The target is an AMP-binding enzyme C-terminal domain-containing protein from the FCB group, or possibly one domain of it: MQADWQPVELEALLQSHASTVDTAIIPSPDEEAGEAPKALVVEAPGGSVSDTEVKNFVADRMAPQKKIRRVEFVEEVPKTASSKILRRELVEREREEQA

The starting design is a 94-residue minibinder: GPKYKNRAVFRFDKNGRLKRIILVIRAGNDEARITLNVDAPEKRSERFRRVIDSLLRTGRAVLEQEFNGRIFTIYIRKLPSGRYAIKVTVRPAQ

Predicted starting complex, target first:
């Protein structure tokens, strides 16, 4: 079945990349798996990270079912005042965008 | 080779000013997306800052995005109508 990946694990991994300053991982609709992780990425100042670098960084360090197929480069990850990711809002937007 | 789909969405505020640009490069379930918030007071990415500054100052901008081993060059321009258009070229990443 599915949901063998956890957002926090993938977020922590991507945040360890020198060219990222923040990340969020959300489920995105996927024709084969039902849903798969999508990454929102904030690039570090003065640096950039390519789509392939993000995907390979995860693929080199995680099991295949944790493969990221979609990356969105953003200026910031939406968060509450207590710095928690507004995950429900992001998931709702993703479902609308992919419908 | 894979079939690529490119699109752009331009969103405007209540006063008709450009607020957000969403650029999408897609092949099947794989996607790279860039979301530029034109009205945000601070920019974290240098390339985002350069694109927005150029677009507001000259009506033109260019942005590169790597996806699937190719470099997509996205040219953005403001039209005389006040609408925006893109043109995309693709080359192998080297």
């Amino acid at each position: 079945m599915q949901a063998d990946w956890q957002p926090v694990e993938l977020e922590a991994l991507l945040q360890s990349h020198a060219s990222t300053v923040d990340t969020a991982i959300i489920p995105s609709p996927d024709e084969e798996a039902g849903e798969a992780p999508k990454a929102l990425v904030v690039e570090a100042p003065g640096g950039s990270v390519s789509d392939t670098e993000v995907k390979n960084f995860v693929a080199d360090r995680m099991a295949p079912q944790k493969k990221i197929r979609r990356v969105e480069f953003v200026e910031e990850v939406p968060k509450t005042a207590s710095s928690k990711i507004l995950r429900r809002e992001l998931v709702e937007r993703e479902r609308e965008e992919q419908a | 080779g894979p079939k690529y789909k490119n699109r752009a969405v331009f969103r405007f505020d209540k006063n008709g000013r450009l607020k957000r640009i969403i650029l999408v490069i897609r092949a099947g379930n794989d996607e790279a997306r860039i979301t530029l918030n034109v009205d945000a007071p601070e920019k974290r990415s240098e390339r985002f800052r350069r694109v927005i500054d150029s677009l507001l100052r000259t009506g033109r901008a260019v942005l590169e995005q790597e996806f699937n081993g190719r470099i997509f060059t996205i040219y953005i321009r403001k039209l005389p109508s006040g609408r925006y258009a893109i043109k995309v070229t693709v080359r192998p990443a080297q």

The site centres on the target strand containing R70 to F73. The binder's third strand lies alongside it, with binder E31, R33 and T35 making backbone hydrogen bonds to target R69, V71 and F73. Nearby, the binder's fourth strand meets target D51 and T52, while its helix and the preceding loop reach target E43 and E75.

All structures and changes in binding described here are computed predictions, not measurements. Each mutant is compared with the parent sequence, meaning the best design up to that point.

## Mutant 1: first and third strands

With R11→K, R33→Q and I34→H, the design is a far poorer predicted binder, and no reliable complex emerges. In the parent sequence, binder R33 forms a salt bridge with target E97, which neutral glutamine cannot keep. Binder I34 only grazes target F73, and R11 has no stable contact. The lost charge may matter, but the edits cannot be separated.

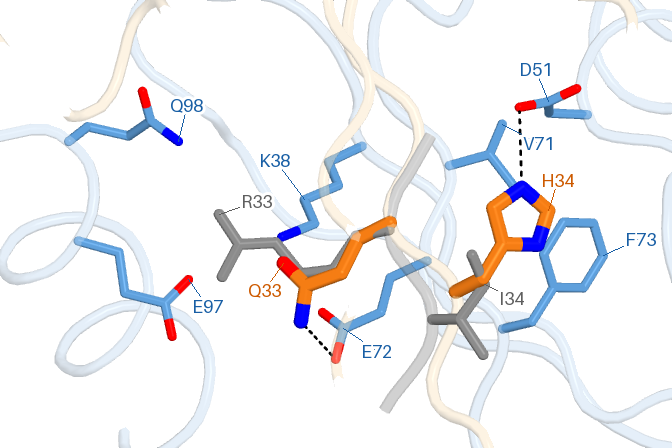
R33→Q and I34→H near target E72, F73 and E97, with old side chains in gray, new ones in orange and target residues in blue. Here and below, any dashes link polar atoms that lie close in one sampled model; the discussion ignores those that don't recur across predictions.

## Mutant 2: along the third strand

N29→S, I34→V and L36→H together are expected to reduce affinity sharply. Binder N29 hydrogen-bonds to target D30 and rests against R69, while binder I34 and L36 hardly reach the target. The mutant's placement is uncertain, so shorter reach at 29 and disturbance of the pairing strand are only possible explanations.

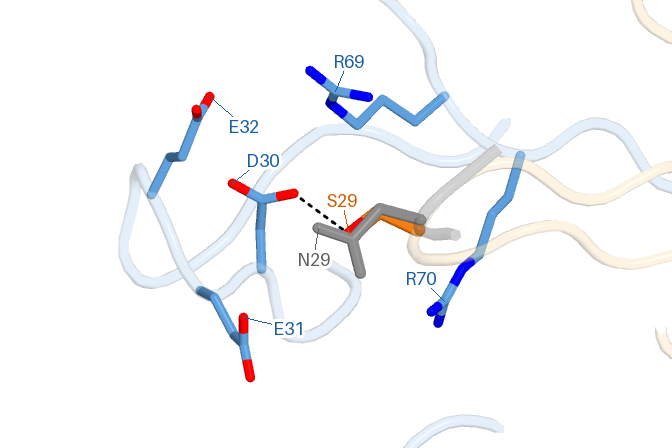
N29→S near target D30, R69 and R70.

## Mutant 3: two arginines and a phenylalanine

The combination R7→I, R26→A and F67→Q is far inferior by the score, with no dependable binding arrangement. Alanine cannot reproduce binder R26's hydrogen bond to target Q98, and glutamine replaces the ring that lies against target D51. Either loss could contribute, as could the edit to R7, which makes no lasting contact.

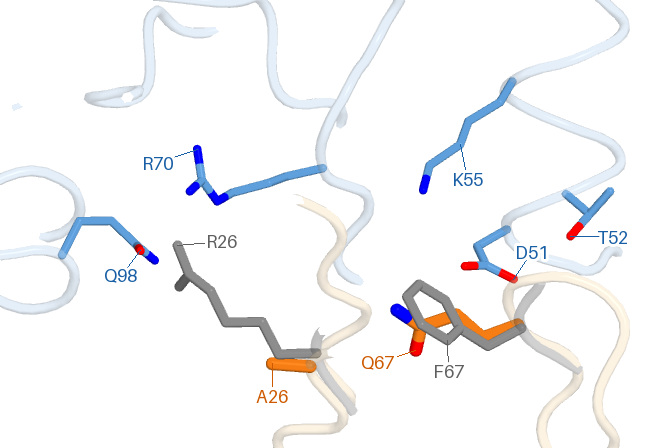
F67→Q and R26→A with target D51, T52, R70 and Q98.

## Mutant 4: strand, helix and loop

E31→I, F48→K and N68→Y give a much poorer predicted binder that cannot be placed with confidence. Binder E31 pairs with the target strand and lies against R70, where an acid suits the positive charge. Binder F48 covers target F73, V74 and E75, whereas N68 just brushes T52. Removing both the acid and the aromatic packing is plausibly costly.

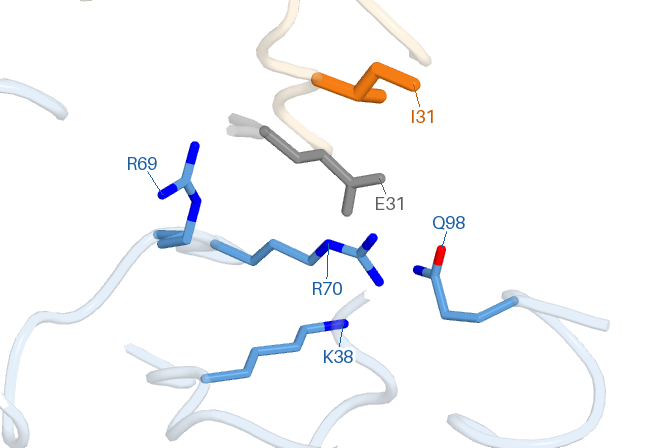
E31→I near target K38, R69 and R70, with the mutant laid onto the earlier design's pose.

## Mutant 5: positions 32, 40 and 44

A large drop in predicted affinity follows A32→V, A40→K and R44→W. Binder V32 adds packing on target F73, and binder K40 and K43 gain salt bridges to target E76. However, W44 scarcely touches target E75, where R44 rested on target V42, and binder S45 loses its hydrogen bond to target E43. New salt bridges do not guarantee a better prediction.

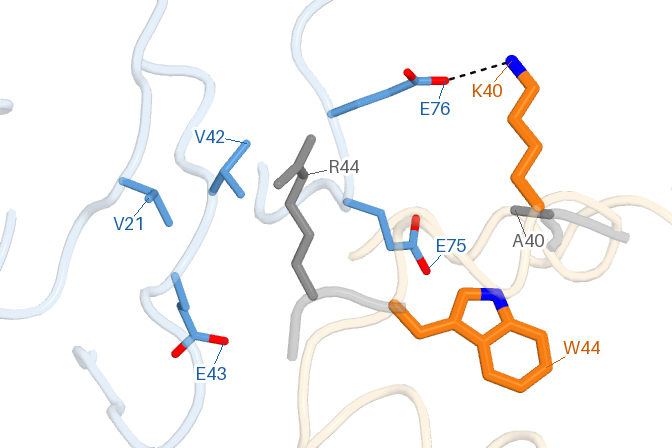
R44→W and A40→K near target V42, E43, E75 and E76.

## Mutant 6: position 44

R44→L alone is far inferior by the score. The arginine lies against target V42 among acidic residues, so its length or charge may help in this parent sequence. No trustworthy complex is available to show what leucine does instead.

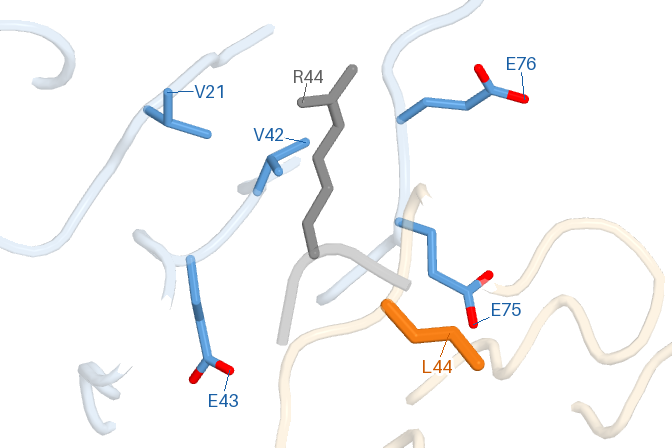
R44→L near target V42, E43 and E75, with the mutant laid onto the earlier design's pose.

## Mutant 7: position 33

R33→K yields a better predicted binder and becomes the parent sequence. Lysine keeps the backbone pairing with target V71 and F73 and the salt bridge to E97, and adds a salt bridge to E72. Its compact charged tip appears to fit between these acids, despite target K38 nearby. Elsewhere, binder A40 and P41 settle against target E75 and E76, while binder S45 loses its bond to target E43.

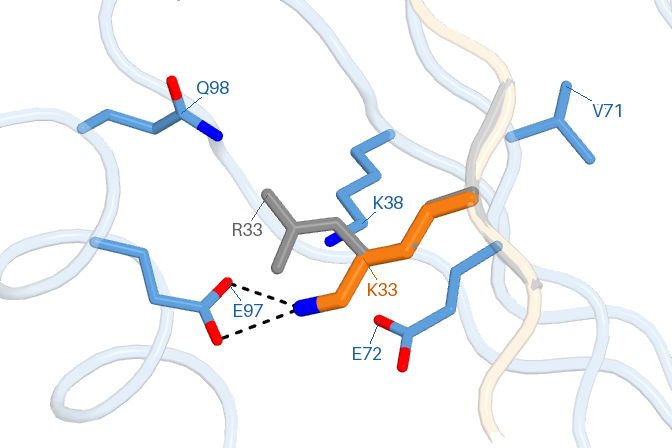
R33→K with target K38, E72 and E97.

## Mutant 8: positions 33, 40 and 90

Together, K33→R, A40→K and V90→T are expected to reduce affinity. Arginine gives up the salt bridge to target E72. Binder K40 barely reaches target E75, against which alanine packed, and binder P41 leaves target E76. Position 90 has no steady contact either way. The losses fit the outcome, though no single edit can be blamed.

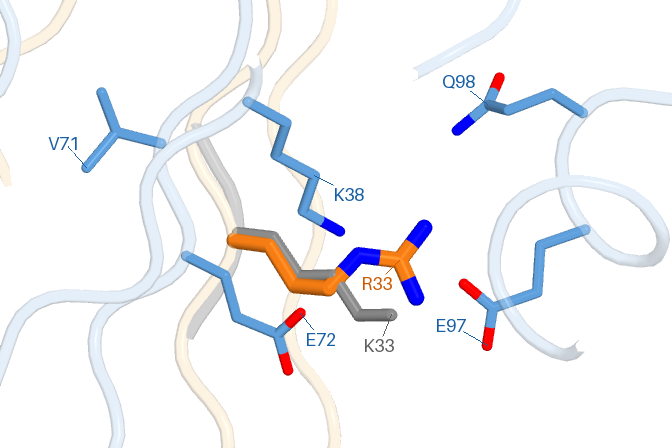
K33→R with target K38, E72 and E97.

## Mutant 9: positions 29, 46 and 86

The mutant carrying N29→R, E46→L and I86→Q is superior by the score, and all three edits are carried forward. Binder R29 trades asparagine's backbone hydrogen bond to target R70 for salt bridges with target D30 and E32. Reaching this acidic loop probably outweighs the repulsion from target R69. Binder position 46 loses a backbone bond to target P45, and 86 stays out of contact. This mutant alone cannot apportion the credit.

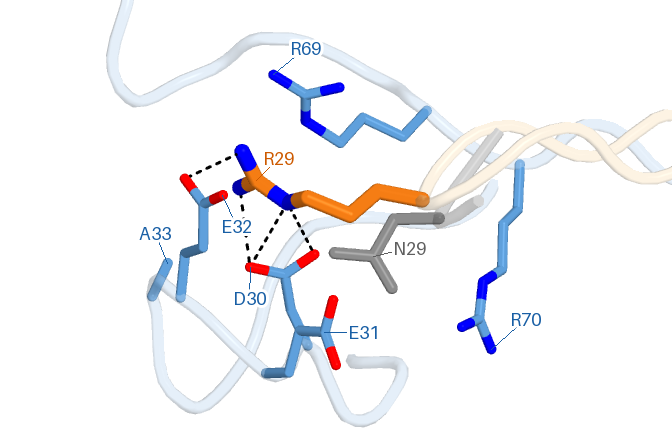
N29→R with target D30, E32 and R69.

## Mutant 10: position 48

F48→W makes a poorer predicted binder. Phenylalanine packs against target F73 and E75, whereas tryptophan abandons both and hydrogen-bonds to target E43. Binder Q65 also loses its packing on target F73, although binder L46 and E66 gain backbone bonds. The larger ring seems to fit this surface less well.

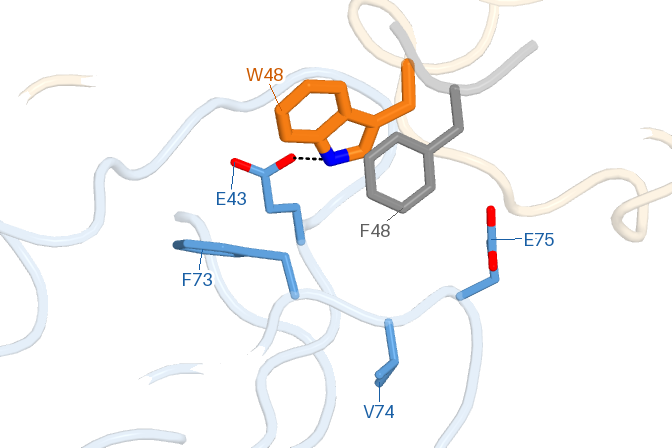
F48→W with target E43, F73 and E75.

## Mutant 11: positions 41, 44 and 72

P41→N, R44→L and F72→H are expected to enhance affinity, and this mutant becomes the parent sequence. Binder L44 packs on target E75 as arginine did, and positions 41 and 72 make no steady contact. Binder N37 and K43 gain packing on target E75, and binder S45 on target E43, while some contacts of binder N37, Q65 and E66 disappear.

The contacts do not clearly explain the gain. R44→L fared very badly alone in mutant 6, so its effect seems to depend on the surrounding sequence.

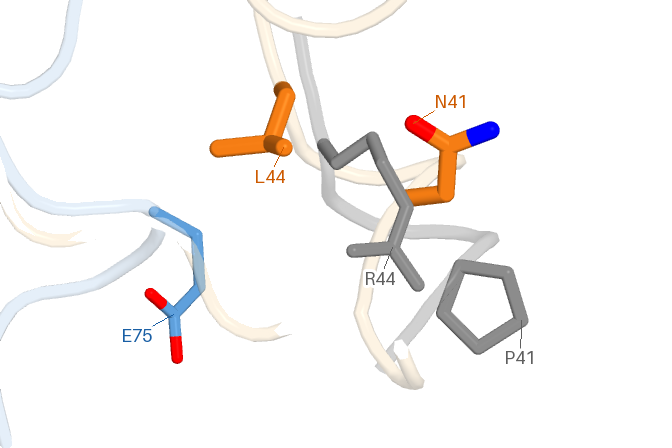
R44→L and P41→N with target E75.

## Mutant 12: position 33

On its own, K33→R is inferior by the score. Arginine again keeps the salt bridge to target E97 but loses the one to E72. Backbone-mediated bonds from binder E31, Q65 and E66 to target K55, D51 and T52 also go. This mirrors mutant 7 and supports a preference for lysine beyond its charge.

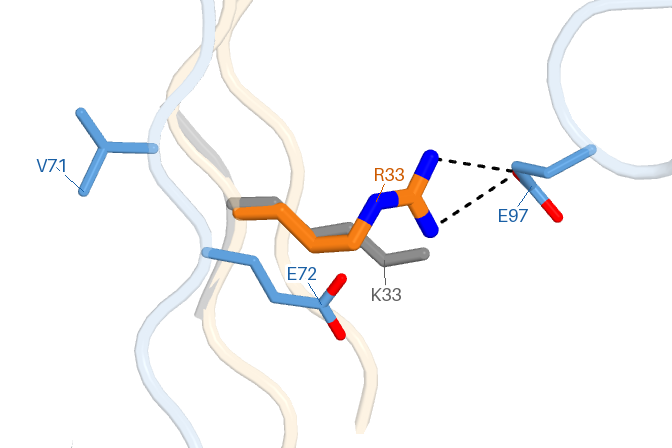
K33→R with target V71, E72 and E97.

## Mutant 13: positions 32, 34 and 65

Predicted affinity falls steeply with A32→H, I34→Y and Q65→S. All three new side chains hydrogen-bond to target D51; H32 also bonds to target K55, and Y34 keeps isoleucine's packing on target F73. Yet binder E31 loses its bond to target K55, and binder S45 and R47 lose packing on target P45 and E43. Bulkier residues in the pairing strand may push the interface out of its preferred position.

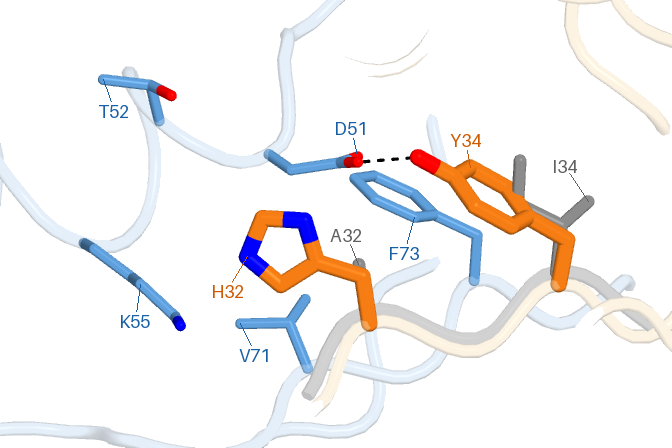
A32→H and I34→Y with target D51, K55 and F73.

## Mutant 14: positions 31, 40 and 66

E31→L, A40→K and E66→K produce a far poorer predicted binder with no convincing pose. In the parent sequence, binder E31 lies against target R70, A40 against target E75, and E66 against target T52, to which it also makes backbone bonds. Losing the acid beside R70 is one candidate cause, but the two new lysines confound it.

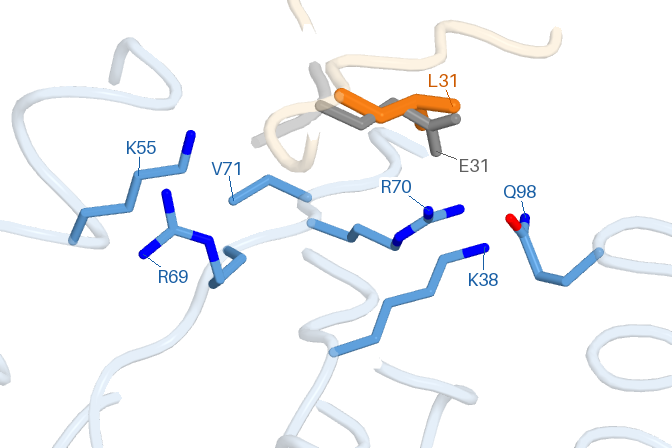
E31→L near target K55, R69, R70 and V71.

## Mutant 15: position 65

The single edit Q65→K is expected to reduce affinity greatly. Glutamine packs on target D51 and hydrogen-bonds to its backbone. Lysine instead forms a salt bridge with D51 and touches target F73. The same contacts of binder E31, S45 and R47 vanish as in mutant 13, which also replaced Q65. The glutamine may therefore help seat the whole binder in a way that charge pairing does not.

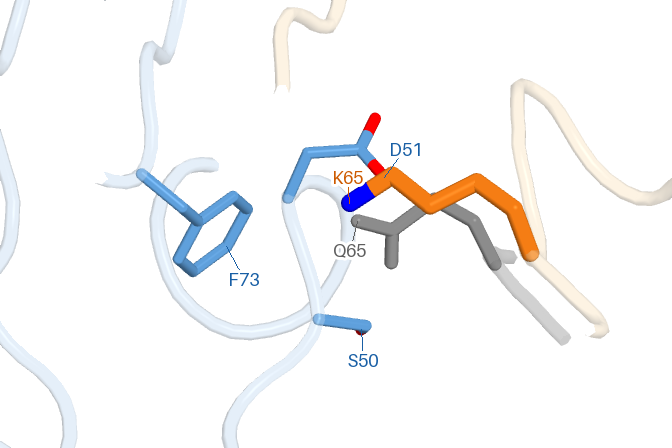
Q65→K with target S50, D51 and F73.

## Mutant 16: positions 30, 34 and 69

By the score, D30→S, I34→K and G69→T are far inferior, and the complex is poorly defined. Serine cannot keep binder D30's salt bridge to target R69, and lysine puts a charge where isoleucine packed on target F73. Binder G69 only skims target T52, but threonine could strain that loop. Any of these may contribute.

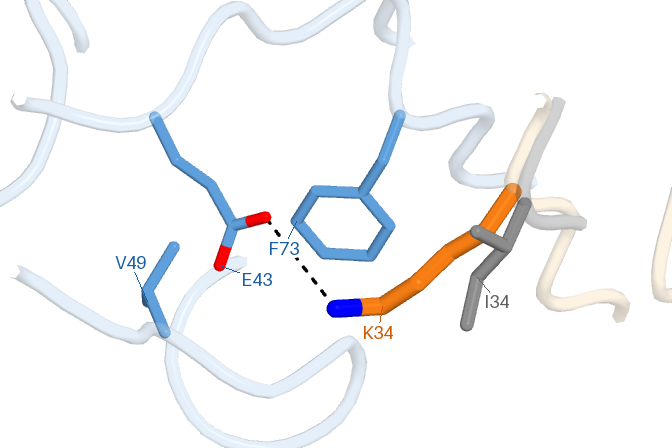
I34→K near target E43, V49 and F73.

## Mutant 17: position 29

R29→N results in a much poorer predicted binder. Asparagine hydrogen-bonds to target D30 and regains the backbone bond to target R70, but the salt bridges to target D30 and E32 are gone. Binder E31, R47 and Q65 also lose contacts. Because this edit stands alone, it supports arginine's contribution to the gain in mutant 9.

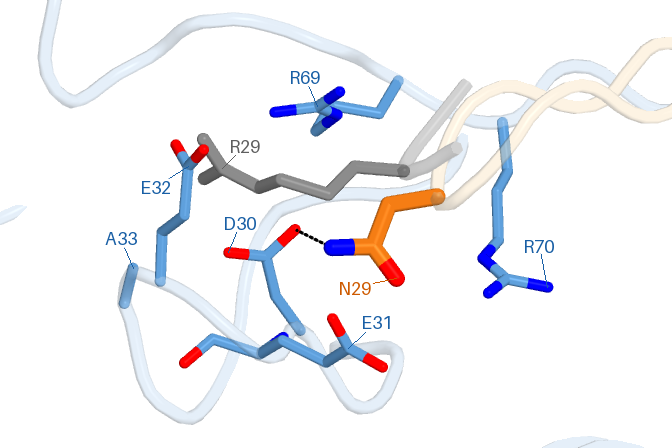
R29→N with target D30, E32, R69 and R70.

## Mutant 18: positions 30, 31 and 45

D30→S, E31→D and S45→T are expected to reduce affinity severely, and no credible pose is found. Binder position 30 loses the charge that pairs with target R69. Aspartate at 31 keeps the charge but shortens the side chain lying against target R70, while threonine adds bulk where serine meets target E43 and P45. Two edits are conservative, but they are not tested apart from D30→S.

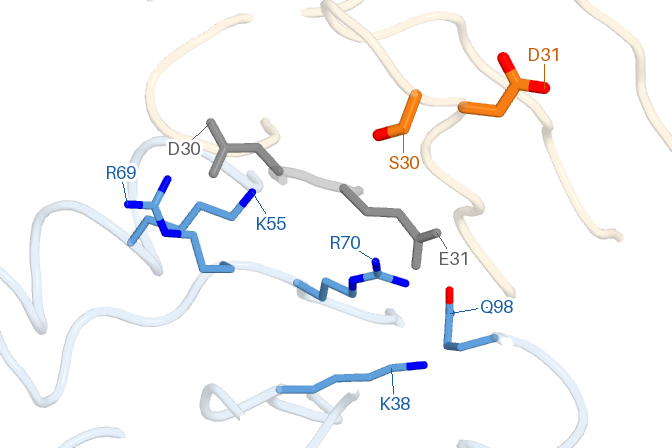
E31→D and D30→S near target K55, R69 and R70, with the mutant laid onto the earlier design's pose.

## The resulting design

The best design overall is mutant 11, which carries N29→R, R33→K, P41→N, R44→L, E46→L, F72→H and I86→Q. It is a far better predicted binder than the starting design, and its interface is modelled with confidence.

Its sequence is: GPKYKNRAVFRFDKNGRLKRIILVIRAGRDEAKITLNVDANEKLSLRFRRVIDSLLRTGRAVLEQEFNGRIHTIYIRKLPSGRYAQKVTVRPAQ

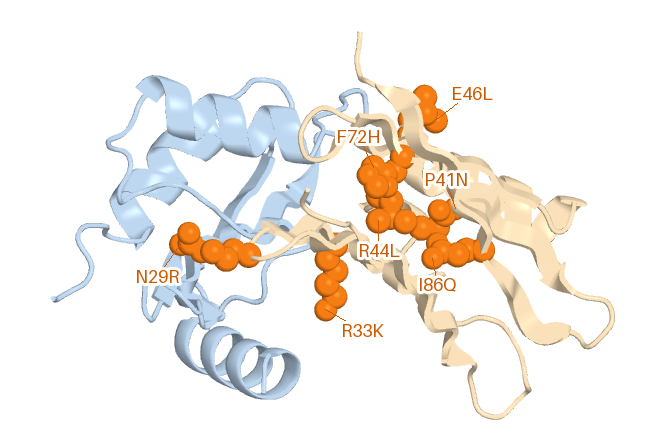
The whole final complex, with the target in pale blue, the binder in pale orange and side chains that differ from the start as orange spheres.

## What this target wants

The predictions favor a binder strand paired with target R69 to F73 through binder positions 31, 33 and 35. Single edits support four side chains around it: arginine at 29 for target D30 and E32, lysine at 33 for target E72 and E97, phenylalanine at 48 against target F73, and glutamine at 65 against target D51.

With less certainty, since they changed only in combination, the predictions favor acidic D30 and E31 facing target R69 and R70, small A32, hydrophobic I34 on target F73, and small A40 beside target E75. The best design also retains R47's salt bridge to target E43 and backbone bonds from positions 66 to 68 to target T52.

They disfavor asparagine at 29, arginine at 33, tryptophan at 48 and lysine at 65, and caution against assuming that leucine at 44 transfers between sequences. Above all, they argue against adding a salt bridge or hydrogen bond at the expense of the existing fit.